The target was the ribosomal processing cysteine protease Prp from Entomospira: MITVSITNHKGFIQQLTISGHSVYKSSNESLSVVCLAVSLLSRTTTRFLQKVDKIHDIHIDDGFLQWQVRTLEYDPVVKTSLDMLLLGLQDLVSEWPNELVIQTHEE

The starting binder was a nanobody of 117 residues: QVQLQESGGGLVQAGGSLRLSCAASGSLTGVINEGWYRQAPGKQRELVAVIASKNTGYADSVKGRFTISRDNAKNTVYLQMDSLRPEDTAVYYCNALTFGDNLRDYWGQGTQVTVSS

The site comprised a target helix running through Lys79, Asp83, Leu86 and Val93 to Glu95, the following loop at Pro97, and strands bearing Ile6, Ile102 and Thr104. Of the nanobody's binding loops, CDR1 lay against the helix, CDR2 covered its end, and CDR3 bridged helix and strands. Residues are numbered sequentially along each chain, not by an antibody scheme. Nothing was measured in the laboratory: every structure and every effect was a computed prediction.

The first mutant carried T56D in CDR2, where the threonine only grazed target Pro97. The replacement was predicted to impair binding, and the starting design remained the baseline, the best design so far and the parent of the next mutant. No reliable pose emerged to explain the loss, although a carboxylate may have been unwelcome beside the nonpolar proline ring.

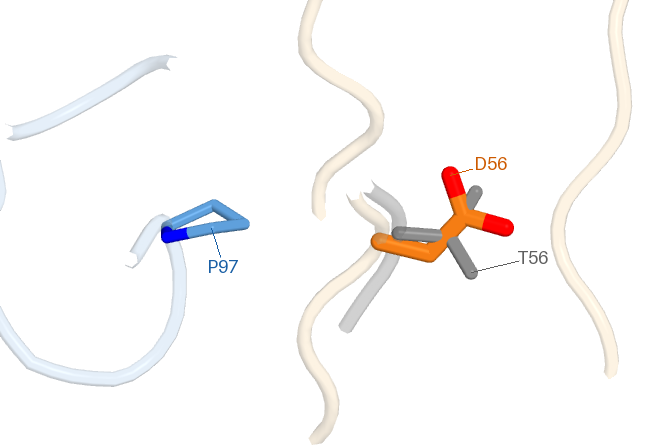
T56D beside target Pro97, with the old side chain in gray, the new one in orange and target residues in blue. Each close-up shows one of several predicted models, with close polar atoms joined by dashes; the text goes by what most predictions agree on, which may be fewer bonds.

G30Y/S53V/L103T altered all three loops. Binder Gly30 had brushed target Gln90, Ser53 had hydrogen-bonded to target Ser94, and Leu103 had nestled among target Ile6, Leu86, Ile102 and Thr104. By the model, this mutant was far less likely to bind. Its placement was uncertain. A smaller, more polar residue at 103 plausibly covered the hydrophobic patch poorly, but the other replacements could have contributed.

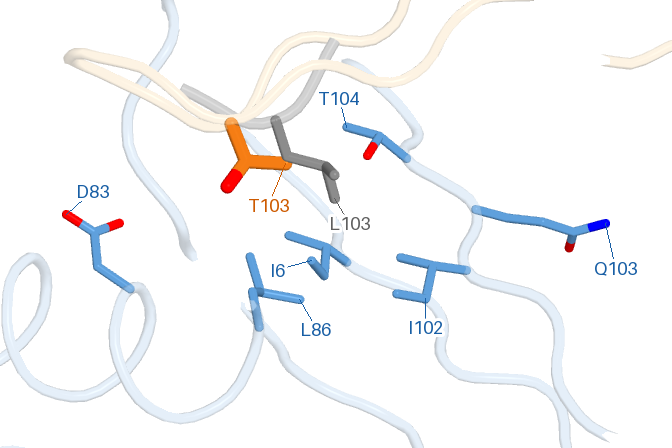
L103T among target Ile6, Leu86, Ile102 and Thr104.

L103E changed only that leucine, which lay between the target's helix and strands. Predicted binding was much worse, with no dependable pose. Glutamate probably paid heavily for shedding water among target Ile6, Leu86 and Ile102, none of which could offset its charge.

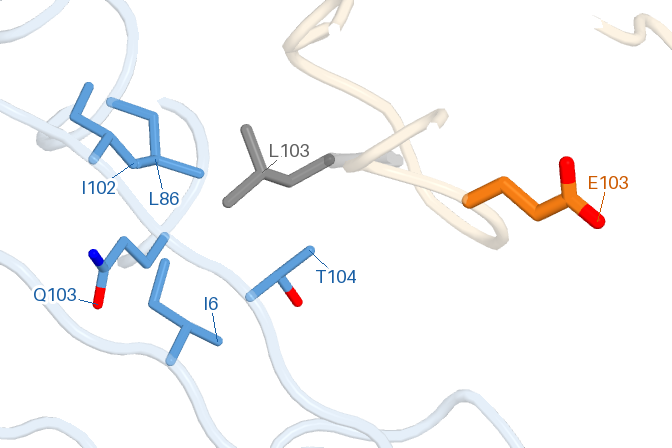
L103E, laid onto the baseline pose, with target Ile6, Leu86, Ile102 and Thr104.

Next came A52F/F99I/D101E. Binder Ala52 had rested on target Ser94 and Pro97, Phe99 had covered target Asp83, Leu86 and Leu87, and the backbone of Asp101 had hydrogen-bonded to target Lys79. The combination was predicted to impair binding severely. The model could not settle on a complex; crowding at 52 and loss of the broad ring at 99 were both possible causes.

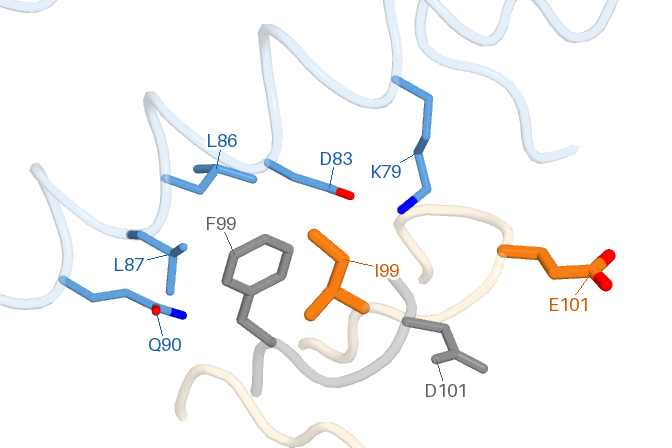
F99I and D101E near target Lys79, Asp83, Leu86 and Leu87.

I32V/D105Y shortened a CDR1 side chain that touched target Gln90 and Val93, and enlarged a CDR3 side chain that lay on target Thr104. The model rated this mutant much less likely to bind. Without a trustworthy structure, lost packing at 32 could not be distinguished from excess bulk at 105.

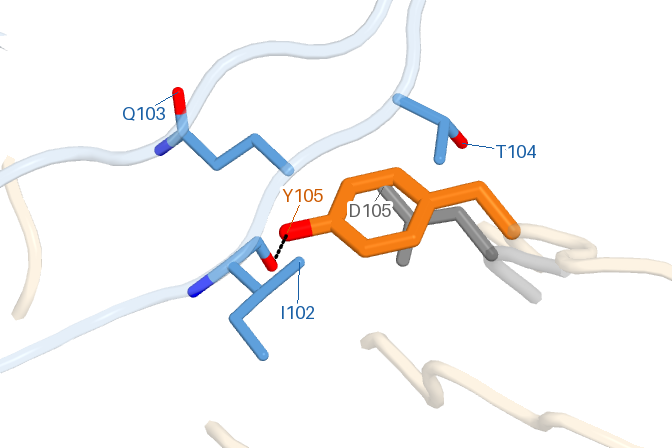
D105Y beside target Ile102, Gln103 and Thr104.

K54T replaced the CDR2 lysine that formed a salt bridge with target Glu95. The mutant was predicted to bind worse. Its contacts were unresolved, but a short, neutral threonine could not have kept the ion pair, which probably accounted for the decline.

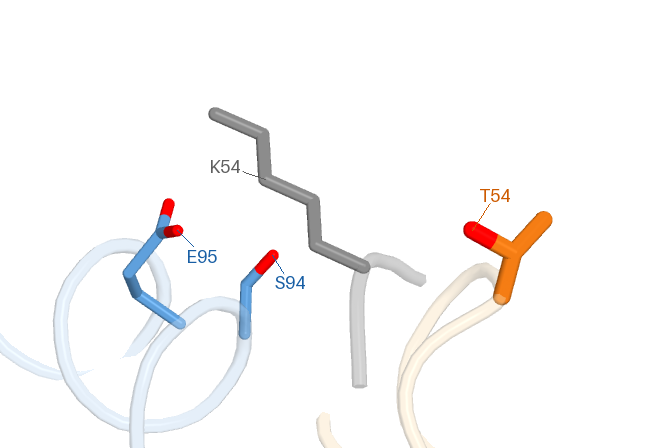
K54T, laid onto the baseline pose, with target Ser94 and Glu95.

T56K/G57V involved the edge of the interface, where binder Thr56 lightly touched target Pro97 and Gly57 skimmed target Pro97 and Asn98. Binding became far less likely, by the model. No convincing pose was found, and such slight original contacts did not explain so large an effect. One possibility was that CDR2 needed the compactness or backbone freedom of glycine.

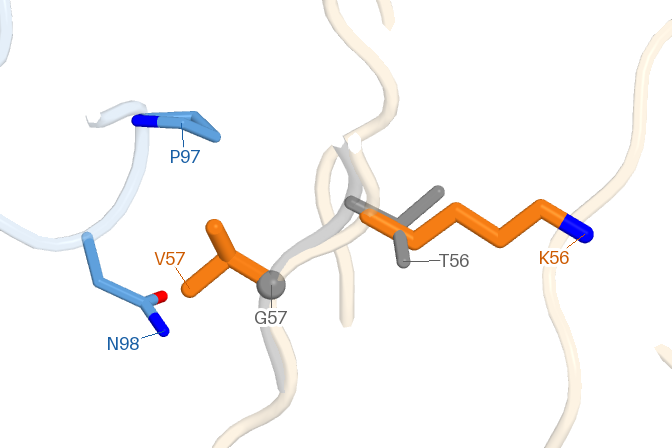
T56K/G57V, laid onto the baseline pose, with target Pro97 and Asn98.

V31F/F99V added a ring in CDR1, where valine had scarcely reached target Gln90, and removed the CDR3 ring lying over target Asp83, Leu86 and Leu87. A large loss of binding was predicted, and the nanobody could not be placed reliably. Like isoleucine earlier, a β-branched valine at 99 may have covered too little of the helix, although neither was tested alone.

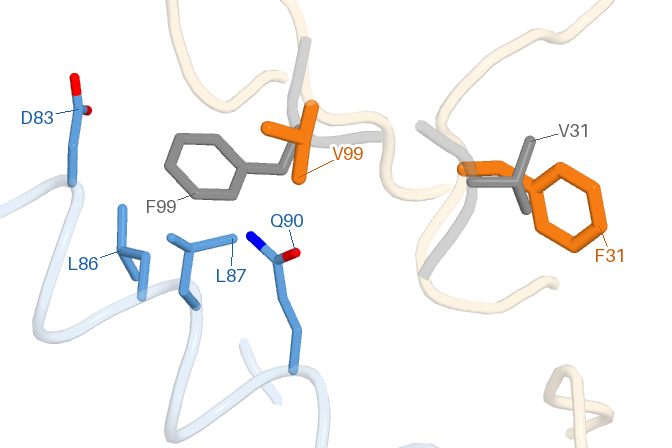
V31F/F99V with target Asp83, Leu86, Leu87 and Gln90.

N33D/F99W/D105L replaced the binder's asparagine against target Val93, its phenylalanine on the helix and its aspartate against target Thr104. This mutant was predicted to bind far worse. Its geometry remained uncertain. Keeping an aromatic residue at 99 was apparently insufficient: the indole may have been too large, or the charge gained at 33 or the leucine at 105 may have done the harm.

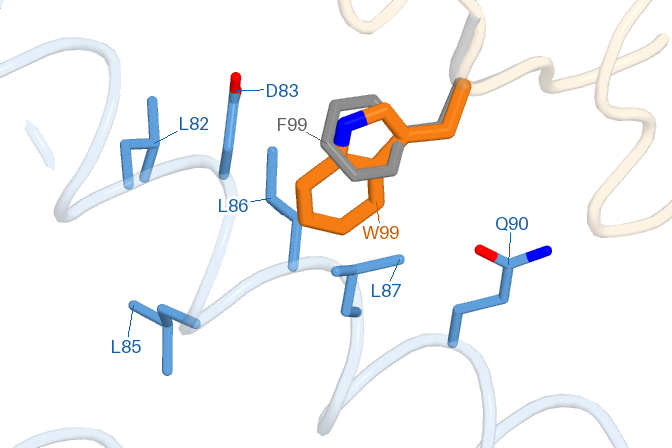
F99W, laid onto the baseline pose, with target Asp83, Leu86, Leu87 and Gln90.

K54H returned to the lysine paired with target Glu95. The model judged binding less likely and offered no firm pose. Histidine is shorter than lysine and mostly uncharged at neutral pH, so this result and that of K54T both suggested a preference for a long, positive side chain in the starting design.

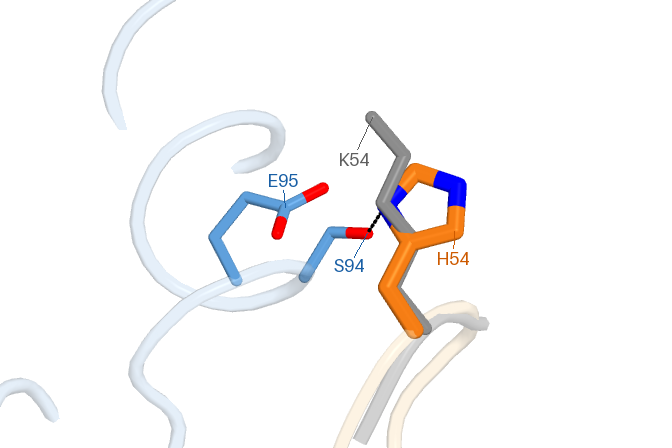
K54H near target Ser94 and Glu95.

F99Y/D105S added a hydroxyl to the ring over target Asp83, Leu86 and Leu87, and trimmed the residue on target Thr104. The pair was predicted to improve binding and became the baseline. Binder Tyr99 hydrogen-bonded to target Asp83 and packed against Asp83, Leu86 and Gln90, while binder Ser105 made only glancing contact with target Thr104. Tyrosine seemed suited to this partly polar, partly greasy helix face, though removing the charge at 105 might also have helped.

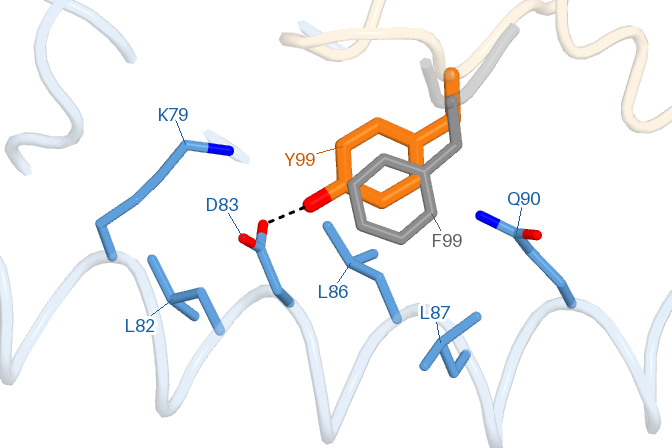
F99Y with target Asp83, Leu86, Leu87 and Gln90.

Y99M/S105T changed both new residues, the tyrosine bonded to target Asp83 and the serine close to target Thr104. Against the new baseline, predicted binding fell sharply. No clear arrangement emerged. Methionine offered neither a flat ring nor a hydroxyl, a plausible cause that could not be separated from the added branch at 105.

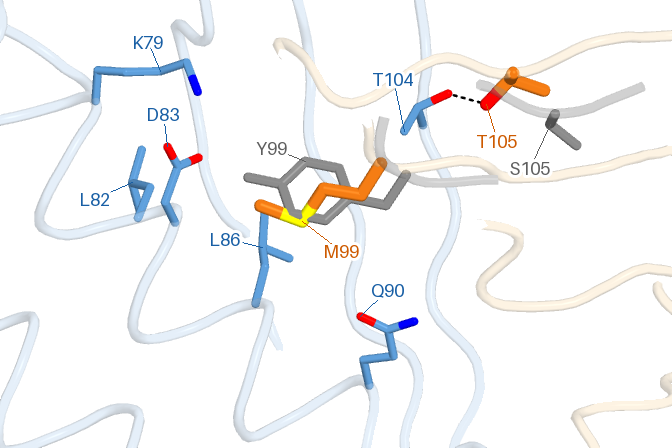
Y99M/S105T with target Asp83, Leu86, Gln90 and Thr104.

In T56A/Y58W/L103Y, the binder residues replaced were Thr56, which grazed target Pro97; Tyr58, whose backbone hydrogen-bonded to target Asn98; and Leu103, which now touched target Ile6, Ile102 and Thr104. The mutant was much less likely to bind, by the model, and its pose was poorly defined. Tyrosine may have overfilled the space at 103, although the CDR2 replacements could not be excluded.

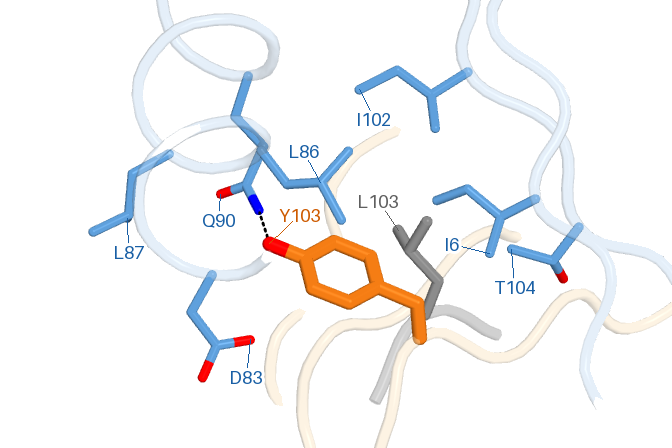
L103Y among target Ile6, Leu86, Ile102 and Thr104.

N33Q lengthened by one methylene the CDR1 amide resting on target Val93. This replacement was predicted to improve binding greatly and was carried forward. Binder Gln33 still touched target Val93, but also packed against Val101 and Ile102 and hydrogen-bonded to the Ile102 backbone. The extra reach probably let the amide engage the target strand.

Contacts shifted elsewhere too. In the binder's framework, Tyr37 gained a hydrogen bond to target Gln103 and Leu47 met target Val101. Binder Asn55 bonded to the backbone of target Ser94, while binder Ala52 lost its packing on that serine and Ser53 its hydrogen bond to it. Binder Ile32 no longer packed against target Val93. The nanobody appeared to have settled toward the strand.

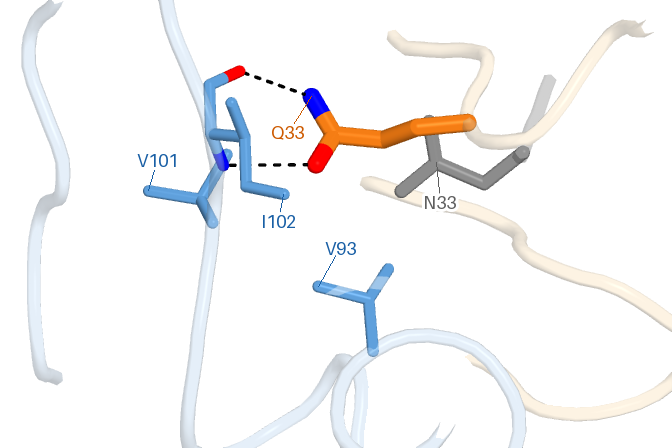
N33Q with target Val93, Val101 and Ile102.

G100T/D101E/L103I lay wholly in CDR3. Gly100 had no consistent partner, the Asp101 backbone bonded to target Lys79, and Leu103 touched target Ile6, Leu86 and Thr104. The mutant was predicted to bind better, so all three replacements entered the baseline. Their own contacts were unchanged, but binder Tyr99 gained packing against target Leu87, and binder Ser105 a hydrogen bond to target Thr104. A subtly reshaped or stiffer loop may have been responsible, with no single replacement identifiable as the cause.

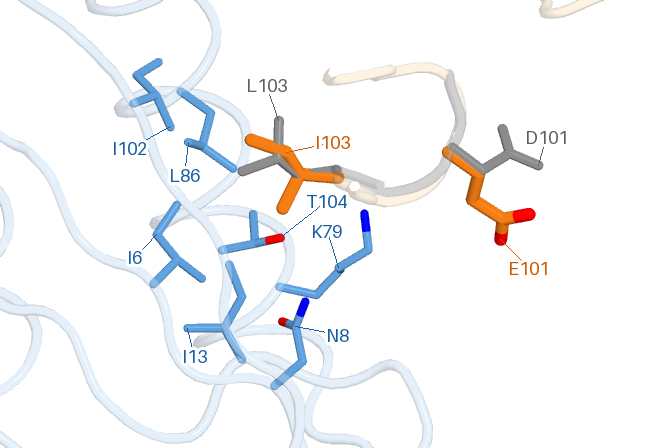
L103I and D101E with target Ile6, Lys79, Leu86 and Thr104.

A52P/N102K replaced a CDR2 alanine lying against target Val93 and Pro97 and a CDR3 asparagine that brushed target Gly11 and Lys79. By the model, binding was far less likely. Pro52 kept the alanine's partners and added target Ser94, Lys102 packed against target Gly11 and Phe12, and binder Tyr58, Leu97 and Thr100 also gained contacts. However, binder Gln33 lost its packing on target Val93 and Val101, and binder Tyr99 its bond to the backbone of target Asp83. These central losses may have outweighed all the additions.

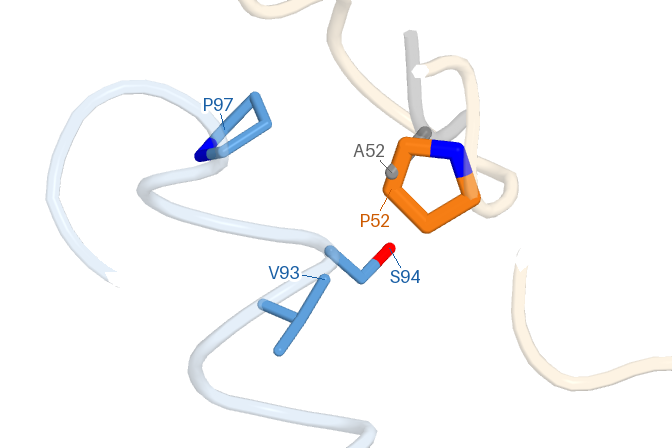
A52P with target Val93, Ser94 and Pro97.

S105W replaced a serine that by now hydrogen-bonded to target Thr104 through both backbone and side chain. It was predicted to impair binding strongly, leaving no credible pose. Tryptophan removed the hydroxyl, and its bulk probably kept CDR3 from approaching the strand closely.

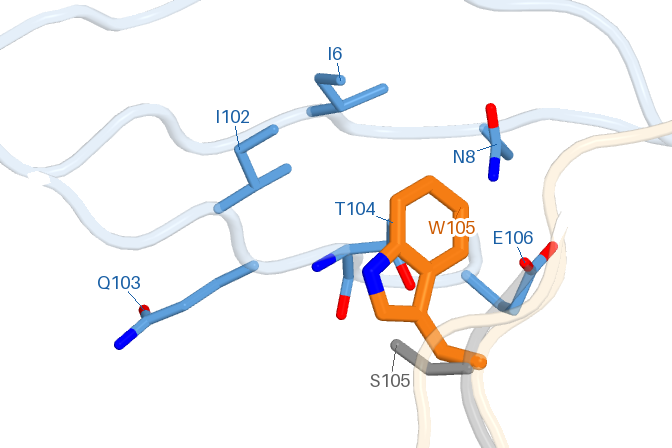
S105W, laid onto the baseline pose, with target Ile102, Gln103 and Thr104.

E101H altered the CDR3 residue whose backbone bonded to target Lys79. Predicted binding was essentially unchanged, and the baseline kept its glutamate. His101 preserved the bond and also packed against the lysine. A contact made through the main chain presumably depended little on side-chain charge.

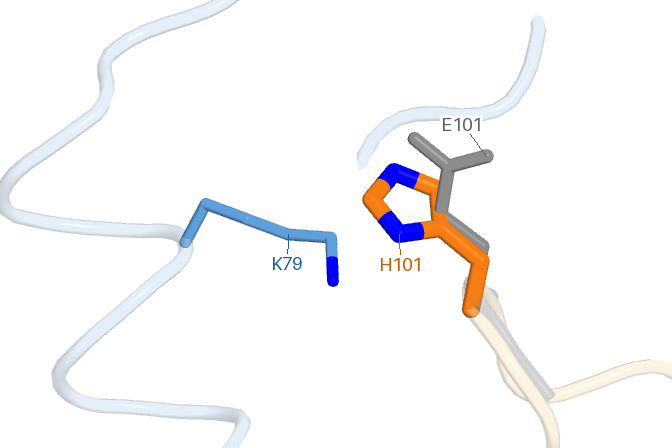
E101H beside target Lys79.

The best design overall was N33Q/F99Y/G100T/D101E/L103I/D105S, which had a confidently modelled interface and was predicted to bind far better than the starting nanobody: QVQLQESGGGLVQAGGSLRLSCAASGSLTGVIQEGWYRQAPGKQRELVAVIASKNTGYADSVKGRFTISRDNAKNTVYLQMDSLRPEDTAVYYCNALTYTENIRSYWGQGTQVTVSS

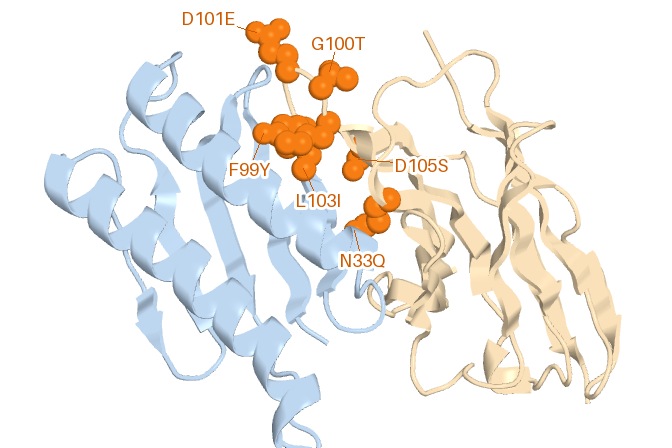
The final complex, with the target in pale blue, the binder in pale orange and side chains that differ from the start as orange spheres.

Taken together, the predictions favored a binder that held both the target's helix and its neighboring strand. The clearest single gain came from glutamine at binder position 33, long enough to reach the backbone of target Ile102. In CDR3, the favored combination had tyrosine at 99 against target Asp83, Leu86 and Leu87, an aliphatic isoleucine or leucine at 103 against target Ile6 and Leu86, and a small serine at 105 bonded to target Thr104. Binder Tyr37, Leu47 and Leu97 supported the strand contact, while binder Val50, Ala52 and Asn55 surrounded target Pro97. Position 101 bonded through its backbone and accepted different side chains.

The predictions argued against a negative charge at 103, great bulk at 105 and replacement of binder Lys54, although that lysine was tested only in the starting design and its salt bridge was not among the final contacts. Aliphatic residues or tryptophan at 99, and larger residues at 52 or 57, appeared only in much poorer mutants, but always alongside other replacements. Added contacts were no guarantee of better predicted binding when those of binder Gln33 and Tyr99 were disturbed.